Target, the Transposase IS111A/IS1328/IS1533 N-terminal domain-containing protein from a termite gut metagenome: MKKIIMGMDVSKQSVDVCVIFGDDILLEKQISNTISCIESFLQSFLKKHSFSVSDVLVCAEYTGKYTYPLCPSCRKVGVDLWLEPLRY

Starting nanobody, numbered sequentially: QVQLQESGGGLVQPGGSLRLSCAASGSSFSRSIVGWYRQAPGKQREPVAISSSTGTAWYAEPVKGRFTISRDNAQNKVYLQMNSLKPEDTAVYYCWLINYRAGIESWGQGTQVTVSS

Modelled complex:
């Protein structure tokens, strides 16, 4: 079971990150919506807290092209990604 | 802010047990993430066990099945039960607390745990 949930609200140019442990917010941060910025955020978070990639699940709504950097970033780092389908 | 005071460290033989306690002063303990980190000589401080405000627990792989974190929100205390101790568990253990919404992060002074024959 994943203990760390990273909710990511993806926009054209930015990603709003909310990291949750259990029911508690661990941090919030806005980063650029690029492969390098998302990868750097994930790597620095894991290093700071010494969590393994297996502890983390990244969650975001599937928005097509704006989610484009998220998939390869998560794959490169090795964290699981869940893309929730849009209902519209 | 929040002050943290650890107790319960000491010298124990391999295979033994210790129970660490951490008392928190101040408000917001019940809404905080709390936990235990440790630092062995010459190594970086690393997390050992962390508890969410509602008791969801995370454990580092080397301690899974041997250590148990628990919390008492009414008394503002967090505990670490350490069983089947190994020489590799020798370290200074630090109580840690974070409350993101309140902007609080606090560390205790540390308590020494030594596992040696």
């Amino acid at each position: 079971m994943k203990k760390i949930i990273m909710g990511m609200d993806v926009s054209k140019q930015s990603v709003d990150v909310c990291v949750i442990f259990g029911d508690d917010i661990l941090l919030e941060k806005q980063i650029s919506n690029t492969i390098s910025c998302i990868e750097s955020f994930l790597q620095s978070f894991l290093k700071k807290h010494s969590f393994s990639v297996s502890d983390v699940l990244v969650c975001a709504e599937y928005t097509g092209k704006y989610t484009y950097p998220l998939c390869p970033s998560c794959r490169k780092v090795g964290v699981d990604l869940w893309l929730e389908p849009l209902r519209y | 802010q929040v002050q943290l005071q650890e107790s319960g460290g000491g010298l124990v033989q391999p295979g033994g047990s210790l129970r660490l306690s951490c008392a928190a002063s101040g408000s917001s303990f019940s809404r905080s993430i709390v936990g235990w980190y440790r630092q062995a000589p010459g190594k970086q401080r690393e997390p050992v066990a962390i508890s969410s405000s509602t008791g969801t627990a995370w454990y580092a792989e080397p301690v899974k099945g041997r250590f148990t974190i628990s919390r008492d929100n009414a008394q503002n205390k967090v505990y670490l039960q350490m069983n089947s101790l190994k020489p590799e568990d020798t370290a200074v253990y630090y109580c840690w607390l974070i409350n993101y919404r309140a902007g609080i992060e606090s560390w205790g002074q540390g308590t020494q745990v030594t596992v040696s024959s």

All structures and binding effects here were computed, not measured.

## Variant 1

In p.Ser53Arg/p.Ile98Pro, the binder gave up a serine that hydrogen-bonded to target Asp24 and an isoleucine that grazed target Leu26. With both in place, predicted binding fell sharply, and the starting design remained the reference. No reliable pose emerged; lost hydrogen bonding or a proline-distorted CDR3 could have been responsible.

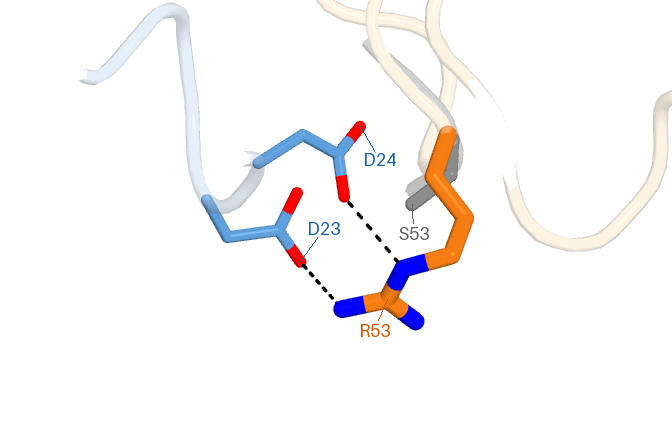
Binder p.Ser53Arg near target Asp23 and Asp24, with the old side chain gray, the new one orange and target residues blue. Throughout, dashed lines are the polar contacts of just the one model drawn; the text follows the consensus of the predictions, so the two can differ.

## Variant 2

The pair p.Ser52Leu/p.Ser53Thr replaced the CDR2 serines that met target Phe21 and Asp24, respectively. Predicted binding deteriorated greatly, and the complex could not be modelled confidently. Two branched side chains may have crowded the loop.

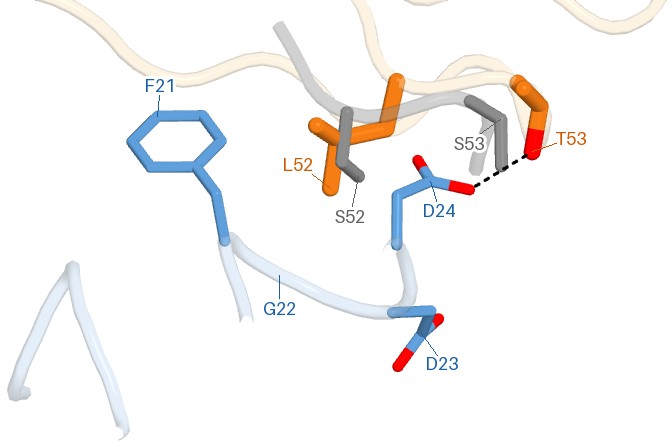
Binder p.Ser52Leu/p.Ser53Thr near target Phe21 and Asp24.

## Variant 3

The substitution p.Ile33Leu altered a CDR1 residue resting against target Phe21, Asp24 and Leu26. It was a setback for predicted binding. Leucine lost target Leu26, and binder Thr56 lost target Gly22, suggesting that side-chain shape mattered as well as hydrophobicity.

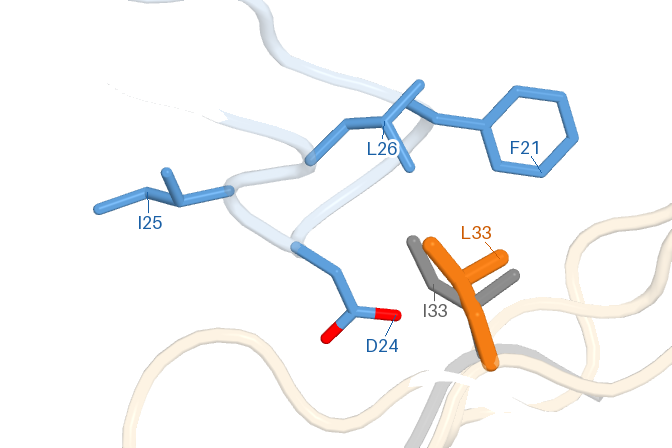
Binder p.Ile33Leu near target Phe21, Asp24 and Leu26.

## Variant 4

In p.Ser52Asp/p.Tyr100Glu, the outgoing serine touched target Phe21, while the tyrosine lay along target Ile25, Leu27 and Glu28, hydrogen-bonding to the last. With these substitutions, modelled binding fell steeply. No dependable pose was found, possibly because the new carboxylates faced an already acidic stretch of the target.

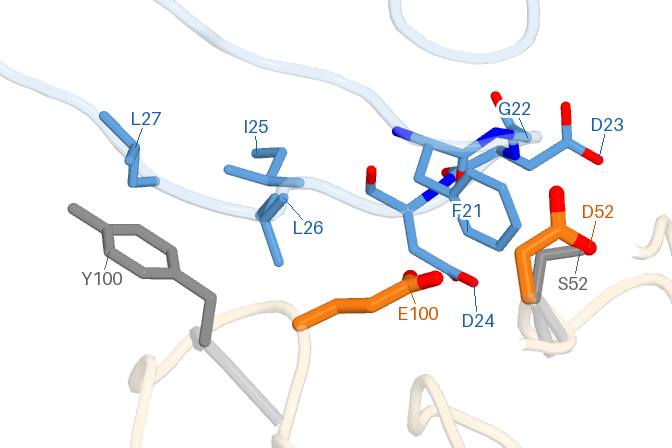
Binder p.Ser52Asp/p.Tyr100Glu, overlaid on the earlier pose, near target Phe21, Asp24 and Leu27.

## Variant 5

The substitution p.Ile33Asn put an amide where isoleucine met target Phe21, Asp24 and Leu26. Predicted binding deteriorated severely, leaving the pose uncertain. A polar group probably suited this largely hydrophobic patch poorly.

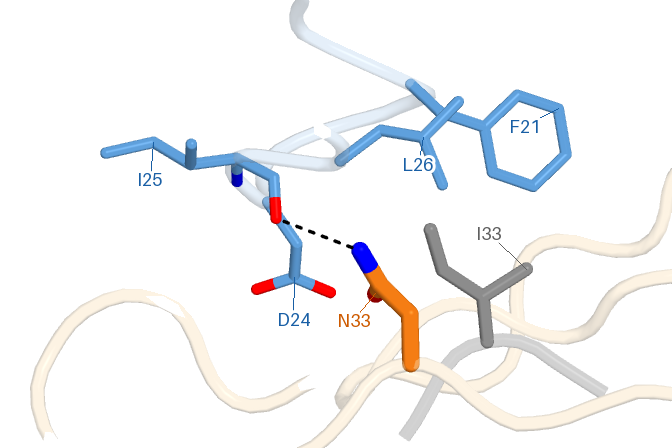
Binder p.Ile33Asn near target Phe21, Asp24 and Leu26.

## Variant 6

The substitution p.Ser28Asp changed a CDR1 serine with no consistent target contact. It was neutral for predicted binding and was not kept. Aspartate also stayed clear of the target, which likely explained the tolerance.

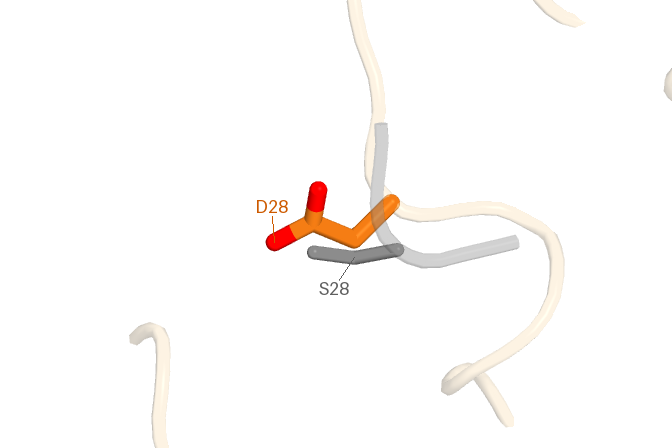
Binder p.Ser28Asp, with no target residue close enough to draw.

## Variant 7

In p.Trp58His/p.Tyr100His, the tryptophan had covered target Lys3, Phe21 and Phe51 and hydrogen-bonded to target Asp55; the tyrosine had engaged target Ile25, Leu27 and Glu28. With both histidines in place, predicted binding rose, and this variant became the reference. Binder His100 preserved the tyrosine's contacts, while His58 kept its packing but traded the Asp55 bond for one to the target's Ser50 backbone. Compact polar rings may have fitted better, though neither was tested alone.

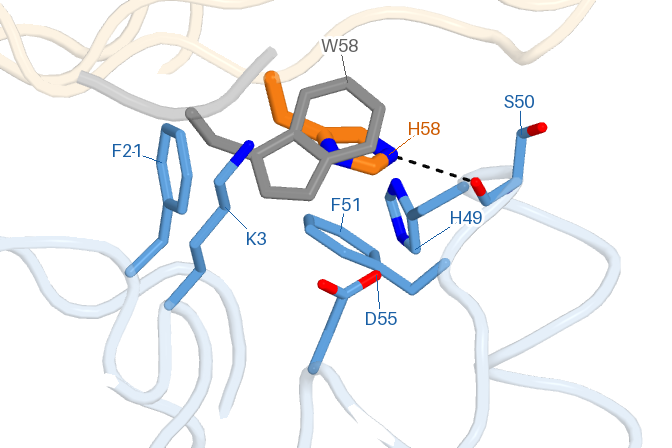
Binder p.Trp58His near target Lys3, Phe21, Ser50, Phe51 and Asp55.

## Variant 8

The pair p.Ser52Leu/p.His100Pro replaced a serine against target Phe21 and a histidine hydrogen-bonded to target Glu28. Modelled binding deteriorated markedly. Leucine still reached Phe21, and proline touched target Ile25, Leu26 and Leu27, but the Glu28 bond vanished. Binder Ile33 and Thr56 lost target Phe21, and Ile50 lost target Phe51. These losses apparently outweighed new contacts, including a salt bridge from binder Glu105 to target Lys48.

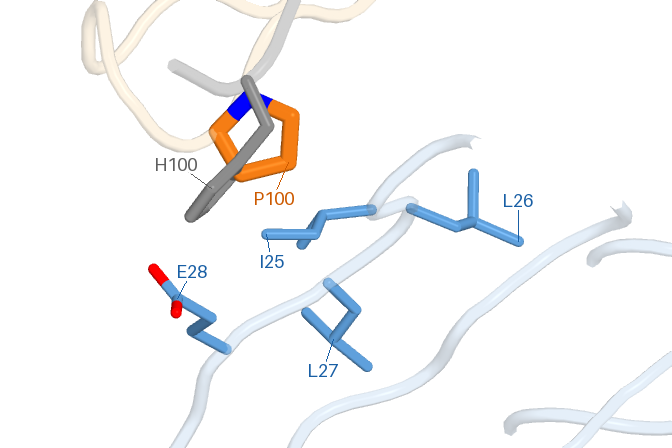
Binder p.His100Pro near target Ile25, Leu26, Leu27 and Glu28.

## Variant 9

The substitution p.Ser51Gly removed a side chain at a position that only brushed target Phe21. It made little difference to predicted binding and was not adopted. Glycine remained peripheral; binder Thr54 gained target Asp23 while Ile50 lost target Phe51, perhaps an even exchange.

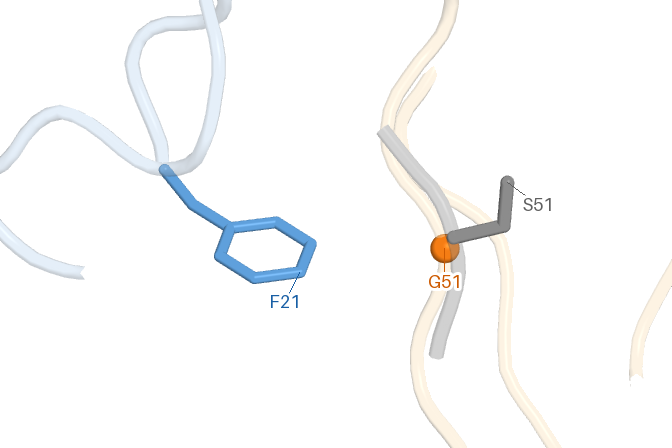
Binder p.Ser51Gly near target Phe21.

## Variant 10

The substitution p.His58Tyr replaced the ring that touched target Lys3, Phe21 and Phe51 and bonded to the target's Ser50 backbone. With tyrosine in place, predicted binding fell. It retained those interactions and added hydrogen bonds to target Asp55 and the target's Ser52 backbone, so the contacts did not explain the decline.

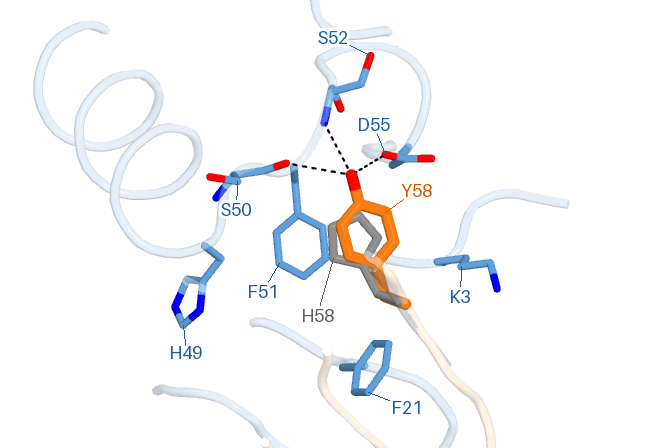
Binder p.His58Tyr near target Phe21, Ser50, Ser52 and Asp55.

## Variant 11

The substitution p.Ile33Leu, now on the two-histidine reference, again replaced the isoleucine against target Phe21, Asp24 and Leu26. Predicted binding deteriorated sharply. This time leucine kept all those partners, so lost contacts could not account for it; isoleucine's branching near the backbone may have mattered.

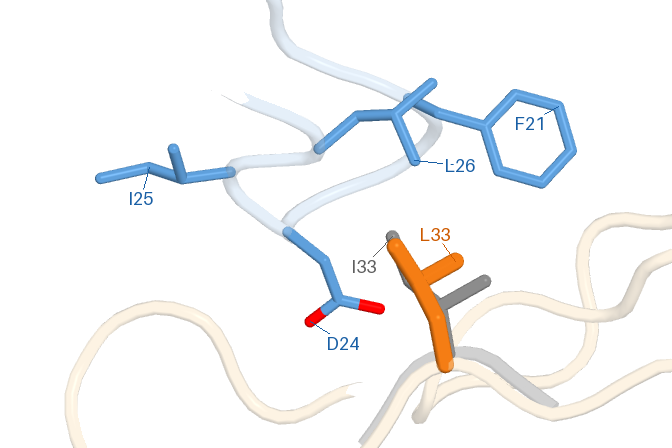
Binder p.Ile33Leu near target Phe21, Asp24 and Leu26.

## Variant 12

The substitution p.Ile50Trp enlarged a CDR2 residue lying against target Phe21 and Phe51. It was an improvement for predicted binding and gave the new reference. Tryptophan held both phenylalanines and also reached target Leu26 and His49, its broad ring probably covering the hydrophobic surface more fully. Binder His100 gained target Leu26, and His58 bonded to the target's His49 backbone. Binder His58 lost target Lys3, however, and Pro47 lost target Ser50.

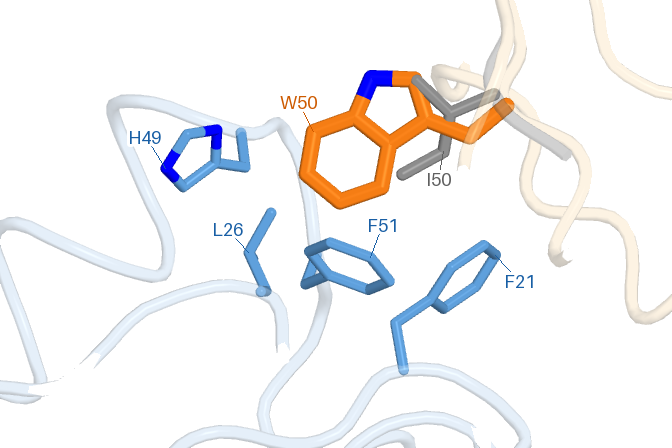
Binder p.Ile50Trp near target Phe21, Leu26, His49 and Phe51.

## Variant 13

In p.Ser53Tyr/p.Ile98Asn, the outgoing serine bonded to target Asp24 through both backbone and side chain, and the isoleucine lay near target Leu26. With the pair in place, computed binding fell. Tyrosine kept only the backbone bond, and asparagine merely skimmed target Ile25 and Leu26. The missing hydroxyl bond was a plausible cause, but was not isolated.

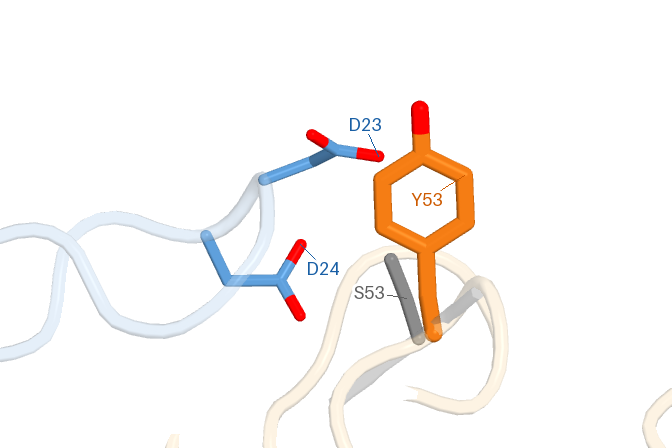
Binder p.Ser53Tyr near target Asp23 and Asp24.

## Variant 14

The pair p.Ser52Gly/p.Ala57Thr changed a serine against target Phe21 and an alanine whose backbone bonded to target Lys3. Predicted binding improved, making this the reference. Glycine only grazed target Phe21 and Asp24, and threonine kept the backbone bond. Binder Thr54 gained target Asp23 and Thr56 gained target Lys3, although His58 lost its bond to target Ser50. Together, the substitutions may have let CDR2 settle closer.

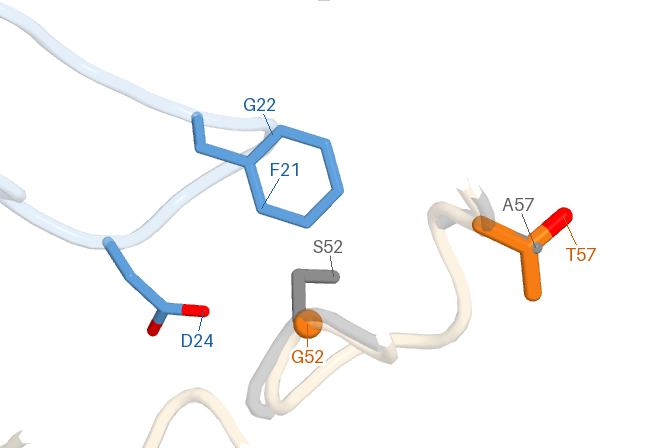
Binder p.Ser52Gly/p.Ala57Thr near target Phe21, Gly22 and Asp24.

## Variant 15

In p.Gly52Phe/p.Ile98Lys, the glycine had bordered target Phe21 and Asp24, and the isoleucine had rested on target Leu26. The pair was a major setback for predicted binding, with no credible pose. Either a ring in a tight space or a charge against leucine could have disrupted the interface.

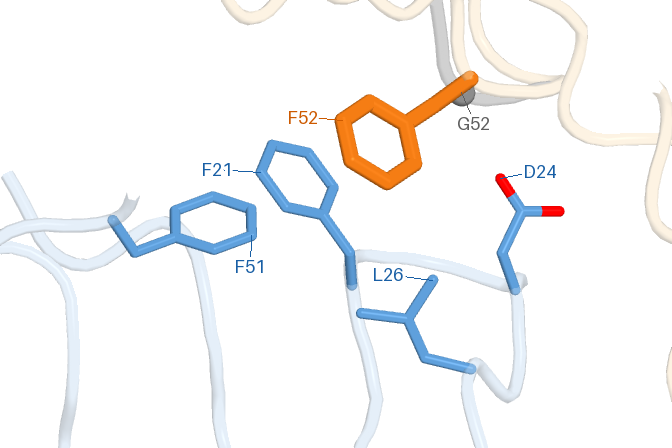
Binder p.Gly52Phe near target Phe21, Asp24, Leu26 and Phe51.

## Variant 16

The pair p.Ser51Lys/p.Thr57Ser replaced a serine in slight contact with target Phe21 and a threonine bonded through its backbone to target Lys3. With both in place, predicted binding stayed level, and the reference stood. Both contacts persisted, suggesting that neither depended much on the side chain.

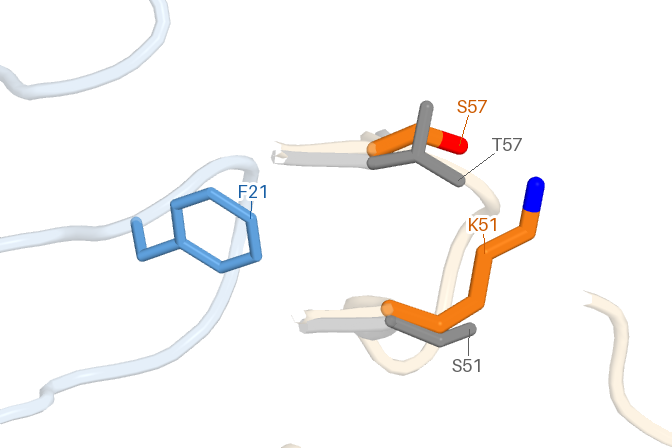
Binder p.Ser51Lys/p.Thr57Ser with target Phe21.

## Variant 17

In p.Ile33Glu/p.Trp50Met, both outgoing residues touched target Phe21 and Leu26; isoleucine also met target Asp24, and tryptophan target His49 and Phe51. Modelled binding deteriorated greatly. Glutamate lost Phe21 and sat near the like-charged Asp24, while methionine reached only the phenylalanines. Repulsion and reduced hydrophobic coverage probably both contributed.

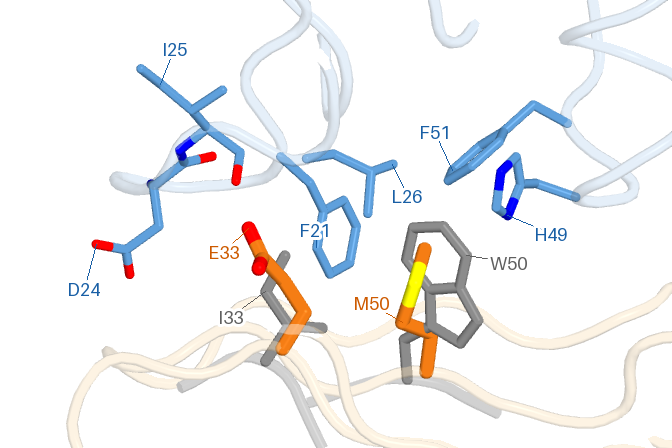
Binder p.Ile33Glu/p.Trp50Met near target Phe21, Asp24, Leu26 and Phe51.

## Variant 18

The pair p.Gly52Asp/p.Trp96Ile replaced a glycine beside target Phe21 and Asp24 and a tryptophan that grazed target Leu26. It was a severe setback for predicted binding, and no trustworthy pose resulted. Aspartate may have crowded or repelled Asp24, or the tryptophan may have supported CDR3.

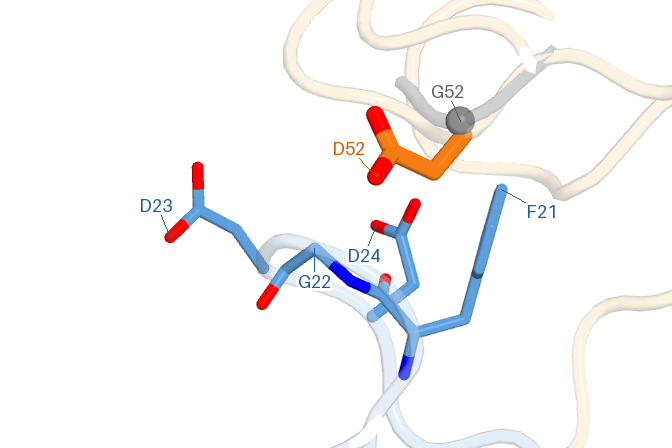
Binder p.Gly52Asp, overlaid on the earlier pose, near target Phe21, Asp23 and Asp24.

## Variant 19

The substitution p.His58Arg exchanged the histidine that touched target Phe21 and Phe51 and bonded to the target's His49 backbone. With arginine in place, predicted binding stayed about level, and the reference was retained. Arginine kept those contacts and added target Lys3 and a bond to the target's Ser50 backbone. Binder Pro47 lost target His49 and Thr56 lost target Lys3, possibly cancelling the gain.

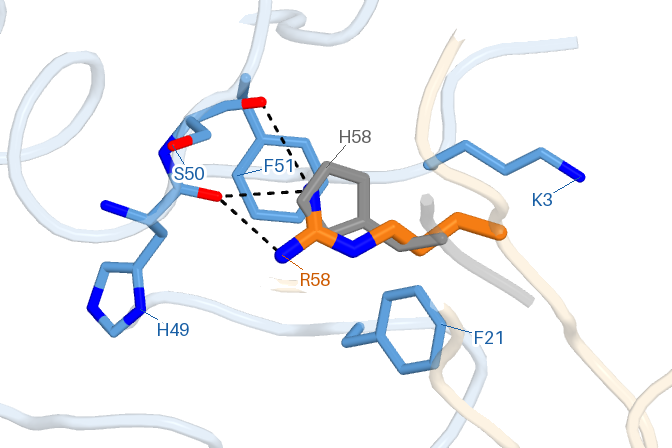
Binder p.His58Arg near target Lys3, Phe21, His49, Ser50 and Phe51.

## The best design and what the target favored

Variant 14 was best overall, carrying p.Ile50Trp/p.Ser52Gly/p.Ala57Thr/p.Trp58His/p.Tyr100His. Its interface was confidently modelled, and its predicted binding far exceeded that of the starting design.

Final sequence: QVQLQESGGGLVQPGGSLRLSCAASGSSFSRSIVGWYRQAPGKQREPVAWSGSTGTTHYAEPVKGRFTISRDNAQNKVYLQMNSLKPEDTAVYYCWLINHRAGIESWGQGTQVTVSS

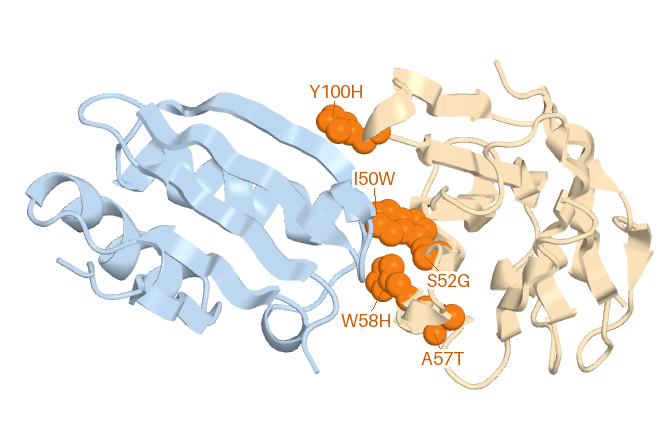
The final complex, with the target pale blue, the binder pale orange and side chains differing from the start as orange spheres.

The predictions favored hydrophobic coverage of target Phe21, Leu26 and Phe51, supplied by isoleucine at binder position 33 and tryptophan at 50, with Ile98 alongside. Around this core they favored well-placed hydrogen bonds: binder Ser53 to target Asp24, Thr54 to target Asp23, the backbone at 57 to target Lys3, and His100 to target Glu28. At binder position 58, histidine or arginine could lie against the phenylalanines and bond to the target's backbone. Binder positions 28, 51 and 57 tolerated the alternatives tried.

Binder position 52 appeared to need glycine or serine, although larger residues were tested only in pairs. The predictions argued against leucine or polar residues at 33, tyrosine at 58 and, less certainly, replacing Ser53, putting proline in CDR3 or placing acidic side chains near target Asp24 and Glu28.